User: The target is an NYN domain-containing protein from Helicobacter bilis: MAVKRPRVAIVFDSENNAAQTRQRITTSMERVLRHGNVVLKAAFGFASKRLQQTYREYGITNYSRNGRIDTQKNIADMRICKYAKEHYREFDCLVIVSDDNDFTPLLTFLKEKGKRVVVYGTQKVGRMLLCESNEYYELRKVCQ

The starting binder is a nanobody: EVQLVESGGGLVQAGGSLRLSCVASGIITDINAMAWYRQPPGNERDWVATIIGDDTNYADSVKGRFTVSRDNAKNTLYLQMNSLEPEDTATYYCWDFRREIWGQGTLVTVSS

The two are predicted to dock like this:
Amino acid sequence: MAVKRPRVAIVFDSENNAAQTRQRITTSMERVLRHGNVVLKAAFGFASKRLQQTYREYGITNYSRNGRIDTQKNIADMRICKYAKEHYREFDCLVIVSDDNDFTPLLTFLKEKGKRVVVYGTQKVGRMLLCESNEYYELRKVCQ
Amino acid sequence: EVQLVESGGGLVQAGGSLRLSCVASGIITDINAMAWYRQPPGNERDWVATIIGDDTNYADSVKGRFTVSRDNAKNTLYLQMNSLEPEDTATYYCWDFRREIWGQGTLVTVSS
Repeated sequence: MAVKRPRVAIVFDSENNAAQTRQRITTSMERVLRHGNVVLKAAFGFASKRLQQTYREYGITNYSRNGRIDTQKNIADMRICKYAKEHYREFDCLVIVSDDNDFTPLLTFLKEKGKRVVVYGTQKVGRMLLCESNEYYELRKVCQ
Repeated sequence: EVQLVESGGGLVQAGGSLRLSCVASGIITDINAMAWYRQPPGNERDWVATIIGDDTNYADSVKGRFTVSRDNAKNTLYLQMNSLEPEDTATYYCWDFRREIWGQGTLVTVSS
């Protein structure tokens, strides 16, 4: 039986700088294809109208909160963790687009379930998150 | 300087089909991340379809009727439009996500 390509989930932390520009989202969506077949694409947190439109154009399901700005910084983190724990049987690899160390326990959980965990972040990526990941990619600014 | 050139637009009866082409040239040496948009007369430009690698996504209004594809050897993006409706009447543009460059547009008119 031929080796099946991994099923990949990609999740965007919309409140994190790693996921704040169209260019970084485009780069993420191009790079994620090297990990396997993308089966889940989701974004969480507050997102501007422009960012929400970008999600629609890339088929990224937007689970952002509508309406009022929420001062509770970690709502996106909790929703991403819940989402990944509900869906981990559907993927072999998770790509998370964020710098936030608060995702470190999620990476540990997924690795215990036999999943590959990948972080797309910026220069500010949390050290704990970086160290726990199986692979890290820096989303650099492109001057144009 | 024109880097993306759309063609294949024209007048077609409702229920008909058209295939649009978008040829990339000059500094656009790959078309991995591309999209089609359309601008109906007197309206804003609306997203139609996106292709990134082999991953394709469509606006709900065209899903099942339109297919985006790419021929890398010809550096050409295509939009196959089937079961055309009068509300599909618009100028169709291709877009390069990486370089943020628009094509010049090709007009599609669907008559009832």

Where is the site, numbering each chain sequentially?

Reply: It is a mostly helical patch of the target, mixing charged residues such as Arg22, Glu30 and Glu57 with the more hydrophobic Met29, Leu33 and Tyr58. All structures and binding changes here are computed predictions, unconfirmed by measurement.

User: What does R98S do in the binder's CDR3?

Reply: The starting design has no reliable pose, so Arg98 has no assignable partners. Predicted affinity falls, and the start remains the incumbent. The variant cannot be placed either, leaving the drop unexplained.

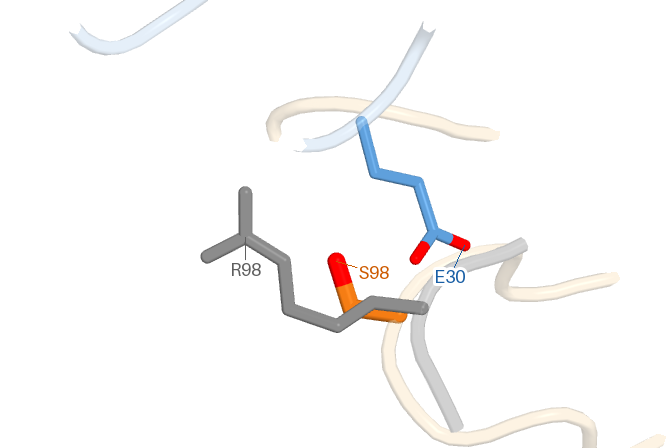
R98S near target Glu30, with the old binder laid onto the new pose (old side chain gray, new orange, target residues blue). Each close-up shows one of several predicted models, with close polar atoms joined by dashes; the description keeps to bonds found in a majority of the models.

User: And N32Y+T50W, in CDR1 and CDR2?

Reply: The partners of Asn32 and Thr50 are likewise unknown. This design is less likely to bind, by the model, and is dropped. Its pose is uncertain, and neither aromatic can be blamed individually.

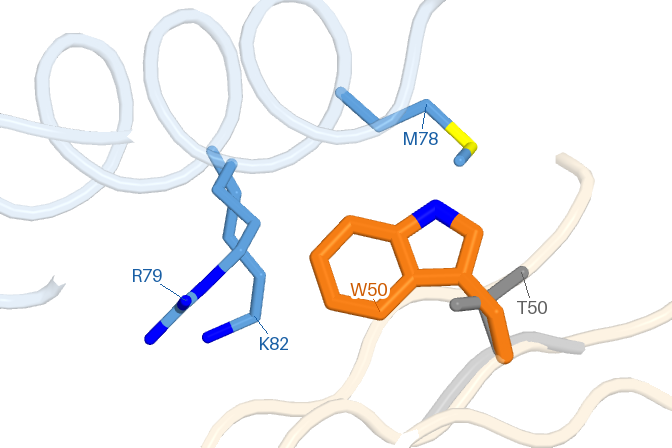
T50W near target Met78, Arg79 and Lys82, with the old binder laid onto the new pose.

User: What about R99A in CDR3?

Reply: Arg99 has no trustworthy placement against the target. Predicted affinity rises, making this the incumbent. A pose now emerges, though Ala99 makes no lasting contact, so the gain may come from removing an interfering charge or bulk.

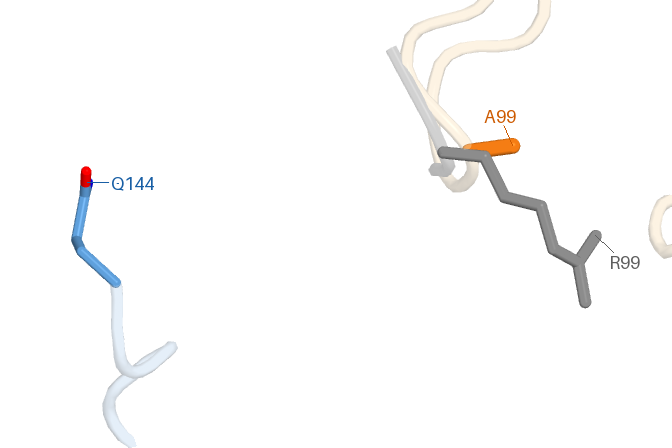
R99A, shown with target Gln144.

User: What if I31D+N32H is added in CDR1?

Reply: Ile31 has no consistent partner, while Asn32 hydrogen-bonds to target Glu30. Predicted affinity increases, and both edits carry forward. Asp31 only grazes target Glu30 and Leu33, and His32 brushes Glu30. However, binder Ala33 gains a backbone hydrogen bond to Glu30 and packing against target Tyr58, and binder Ile52 meets Leu33. The pair may help by reseating the loop.

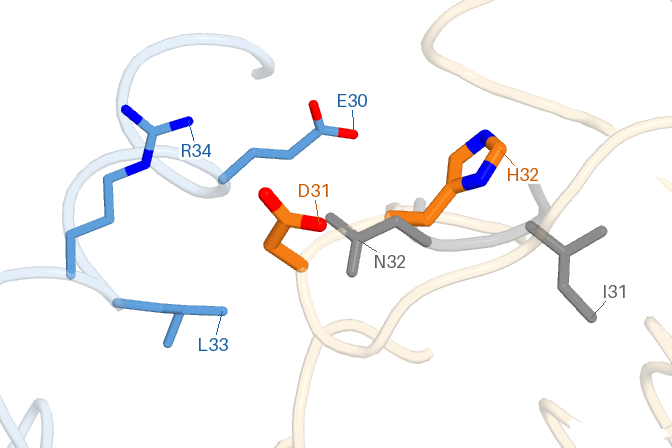
I31D+N32H beside target Glu30, Leu33 and Arg34.

User: How does F97G fare in CDR3?

Reply: Phe97 lies against target Arg22, Thr26 and Tyr58. The edit is predicted to stabilize the complex and joins the incumbent. Gly97 hardly reaches Thr26, and binder Ile52 loses Tyr58, but binder Thr50, Trp95 and Arg98 now rest on target Tyr58, Arg22 and Glu30, respectively. Removing the ring plausibly lets its neighbours settle closer.

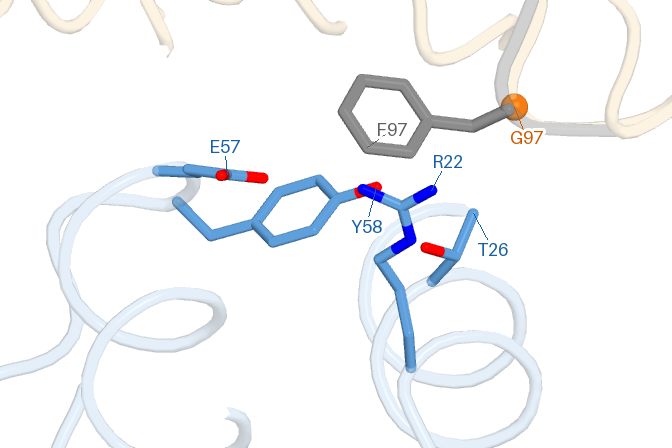
F97G among target Arg22, Thr26, Glu57 and Tyr58.

User: What happens with A33Q+R98A?

Reply: Ala33 contacts target Glu30 and Tyr58, bonding to Glu30 through its backbone, and Arg98 forms a salt bridge with the same glutamate. Predicted affinity falls sharply, so the incumbent stays. No dependable pose remains. Crowding at position 33, the lost charge pair, or both could be responsible.

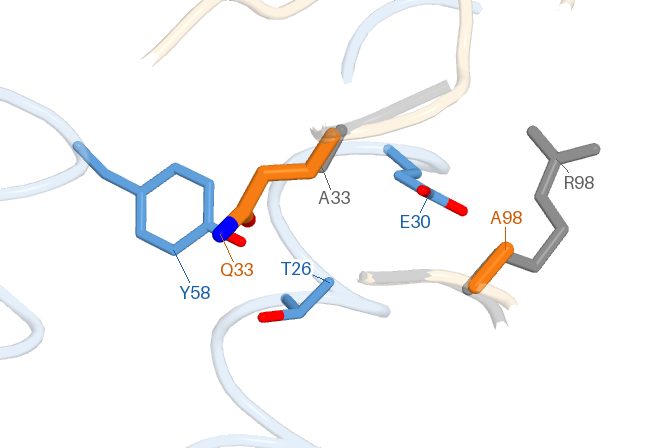
A33Q+R98A laid onto the earlier design's pose, near target Thr26, Glu30 and Tyr58.

User: And I52H in CDR2?

Reply: Ile52 nestles against target Met29, Glu30 and Leu33. Predicted affinity is lower, and isoleucine is kept. His52 hydrogen-bonds to the Met29 backbone and contacts target Met29, Leu33 and Tyr58, while binder Asp31 pairs with target Arg5. Yet binder Ala33 loses its hold on Glu30, and Thr50 its packing against Tyr58. The ring seems to displace more useful contacts.

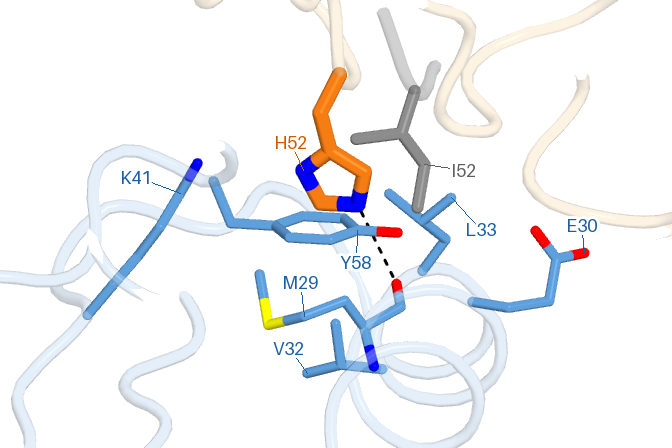
I52H among target Met29, Glu30, Leu33 and Tyr58.

User: What does E100F do in CDR3?

Reply: Glu100 leans on target Gln23. Predicted affinity is essentially unchanged, so the incumbent stands. Phe100 keeps Gln23 and adds target Thr26 and Val142, and binder Asn57 meets target Glu57. The contacts do not explain why this extra packing brings no benefit.

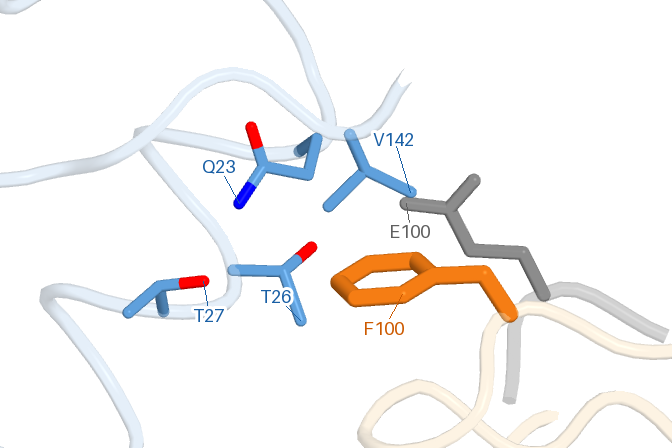
E100F near target Gln23, Thr26, Thr27 and Val142.

User: How about I52F+G97I?

Reply: Ile52 sits on target Met29, Glu30 and Leu33, while Gly97 skims Thr26. The pair is predicted to destabilize the complex greatly and is discarded. Phe52 contacts target Met29, Leu33 and Tyr58. Ile97 meets target Glu57 and Tyr58, its backbone bonding to Arg22. Binder Tyr37 switches its hydrogen bond from target Arg22 to Gln53, binder Glu100 pairs with target Arg50, and binder Ala33 releases Glu30. Added bulk apparently shifts the whole interface.

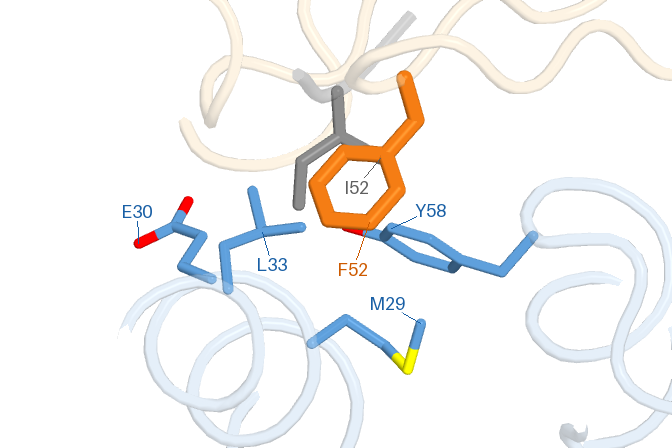
I52F, one edit of the pair, beside target Met29, Glu30, Leu33 and Tyr58.

User: And I52F alone?

Reply: Ile52 starts with the same three partners. Predicted affinity is far lower, and the incumbent is retained. With no credible pose left, phenylalanine is evidently enough for a large loss, so the effect of G97I stays unknown. Taken with histidine, this suggests that rings fit here less well than a branched aliphatic chain.

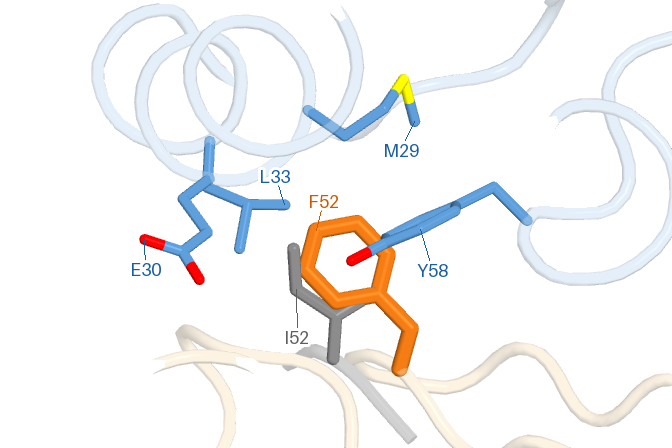
I52F with target Met29, Glu30, Leu33 and Tyr58.

User: What comes of G97F+E100K?

Reply: Gly97 lightly touches target Thr26, and Glu100 rests against target Gln23. Predicted affinity decreases, so neither edit is kept. Phe97 regains target Arg22, Thr26 and Tyr58, and Lys100 contacts target Gln23 and Gln144. Binder Ile52 recovers Tyr58, but Trp95 and Arg98 lose the packing they gained with glycine. That reversal points to the ring, though lysine may contribute.

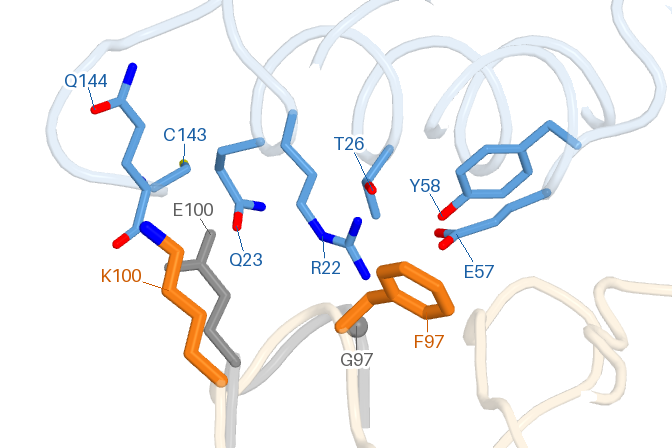
G97F+E100K near target Arg22, Gln23, Thr26, Tyr58 and Gln144.

User: What about H32N+D55S?

Reply: His32 brushes target Glu30, and Asp55 in CDR2 makes a salt bridge with target Lys41. This design is more likely to bind, by the model, and becomes the incumbent. The restored Asn32 and the new Ser55 only graze those partners. Binder Ile52 gains target Tyr58, while binder Asn57 moves from Tyr58 to target Glu57. Better CDR2 seating may outweigh the lost bridge, but neither edit can take sole credit.

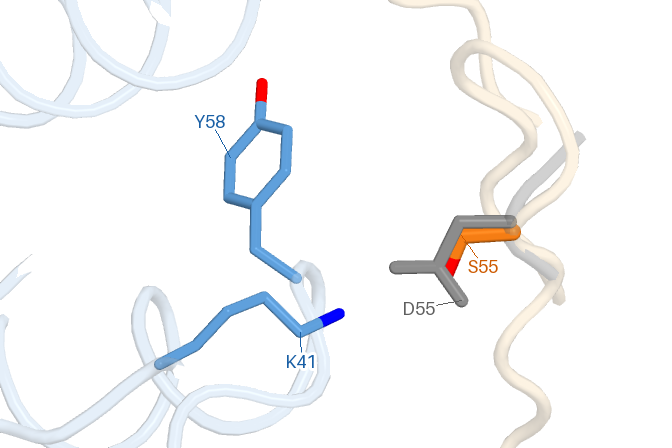
D55S beside target Lys41 and Tyr58.

User: How does N57S fare in CDR2?

Reply: Asn57 lies against target Glu57. Predicted affinity falls, so asparagine stays. Ser57 makes only glancing contact with target Arg56 through Gly59, and binder Arg98 loses its packing against target Glu30. Serine is probably too short to fill the space.

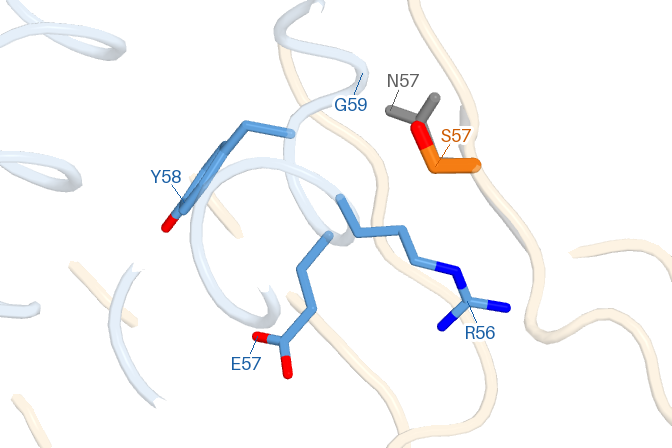
N57S alongside target Arg56, Glu57, Tyr58 and Gly59.

User: And A33K in CDR1?

Reply: Ala33 tucks against target Glu30 and Tyr58, its backbone bonded to Glu30. Predicted affinity decreases steeply, leaving the incumbent in place. The binder can no longer be placed reliably. Although lysine could in principle pair with glutamate, there seems to be no room for a long side chain, which also fits the glutamine design.

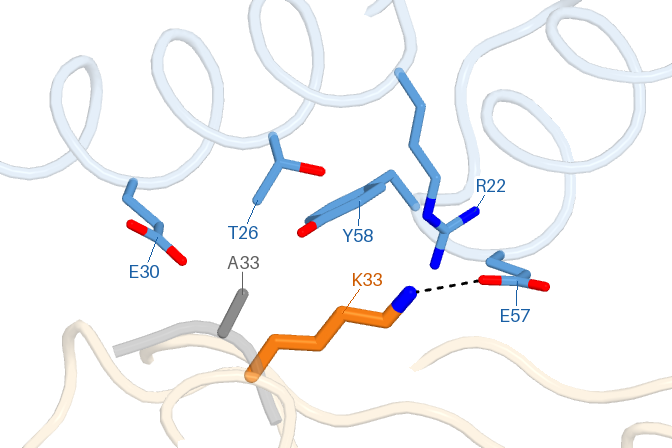
A33K near target Thr26, Glu30, Glu57 and Tyr58.

User: What does T50D do in CDR2?

Reply: Thr50 hydrogen-bonds to the backbone of target Glu57 and presses against Tyr58. The design is much less likely to bind, by the model, and is set aside. No clear pose survives, perhaps because a carboxylate is costly to bury beside an acidic residue.

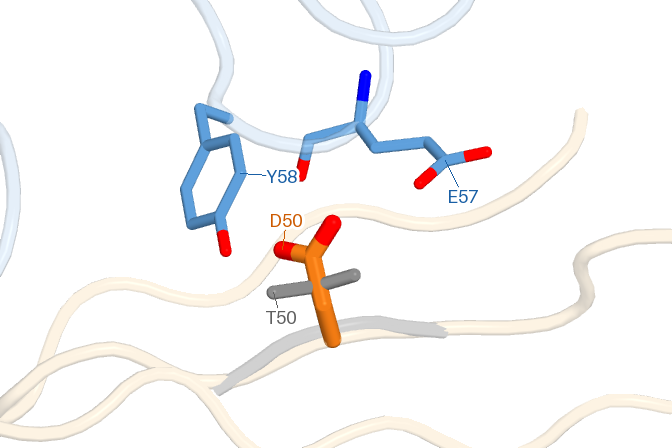
T50D laid onto the earlier design's pose, beside target Glu57 and Tyr58.

User: And T50E?

Reply: Thr50 again starts against target Glu57 and Tyr58. Predicted affinity is much lower, so threonine remains. This pose is also unresolved. Extra reach offers no rescue, suggesting that neither acid can replace threonine's compact, neutral mix of hydroxyl and methyl groups.

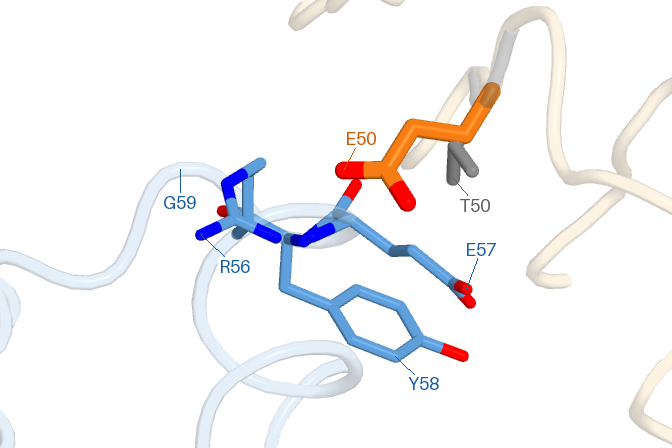
T50E laid onto the earlier design's pose, near target Arg56, Glu57, Tyr58 and Gly59.

User: Which design is best overall?

Reply: The incumbent carrying I31D+D55S+F97G+R99A has a confidently modelled interface and far higher predicted affinity than the start: EVQLVESGGGLVQAGGSLRLSCVASGIITDDNAMAWYRQPPGNERDWVATIIGDSTNYADSVKGRFTVSRDNAKNTLYLQMNSLEPEDTATYYCWDGRAEIWGQGTLVTVSS

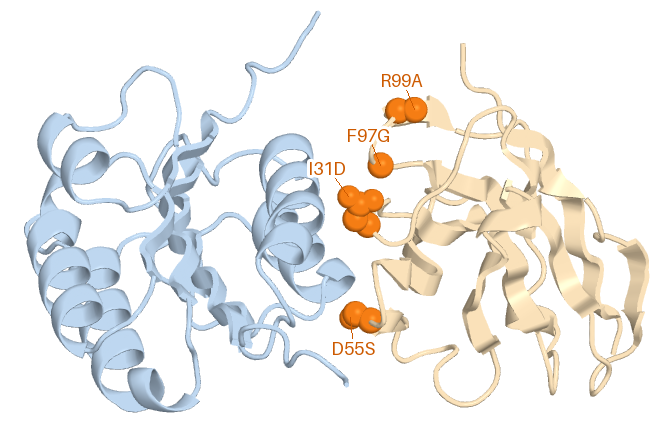
The final complex, target pale blue and binder pale orange, with side chains that differ from the start as orange spheres.

User: So what does this target want from a binder?

Reply: The predictions favor holding target Glu30 with the backbone of a small Ala33 and a salt bridge from Arg98. In CDR2, they favor aliphatic Ile52 against target Met29, Glu30, Leu33 and Tyr58, neutral Thr50 bonded to the target's Glu57 backbone, and Asn57 resting on that glutamate. Small residues at binder positions 97 and 99 appear to let these contacts form.

The binder's framework also takes part, though no edit probes it: Tyr37 hydrogen-bonds to target Arg22 and Glu57, and Trp47 covers target Arg56 and Glu57. Binder Asp31, Trp95 and Glu100 meet target Leu33, Arg22 and Gln23, respectively, with phenylalanine tolerated at 100.

The predictions argue against long side chains at binder position 33, acids at 50, rings at 52, serine at 57 and bulk at 97. They favor preserving the fit around target Glu30 and Tyr58 over simply adding contacts.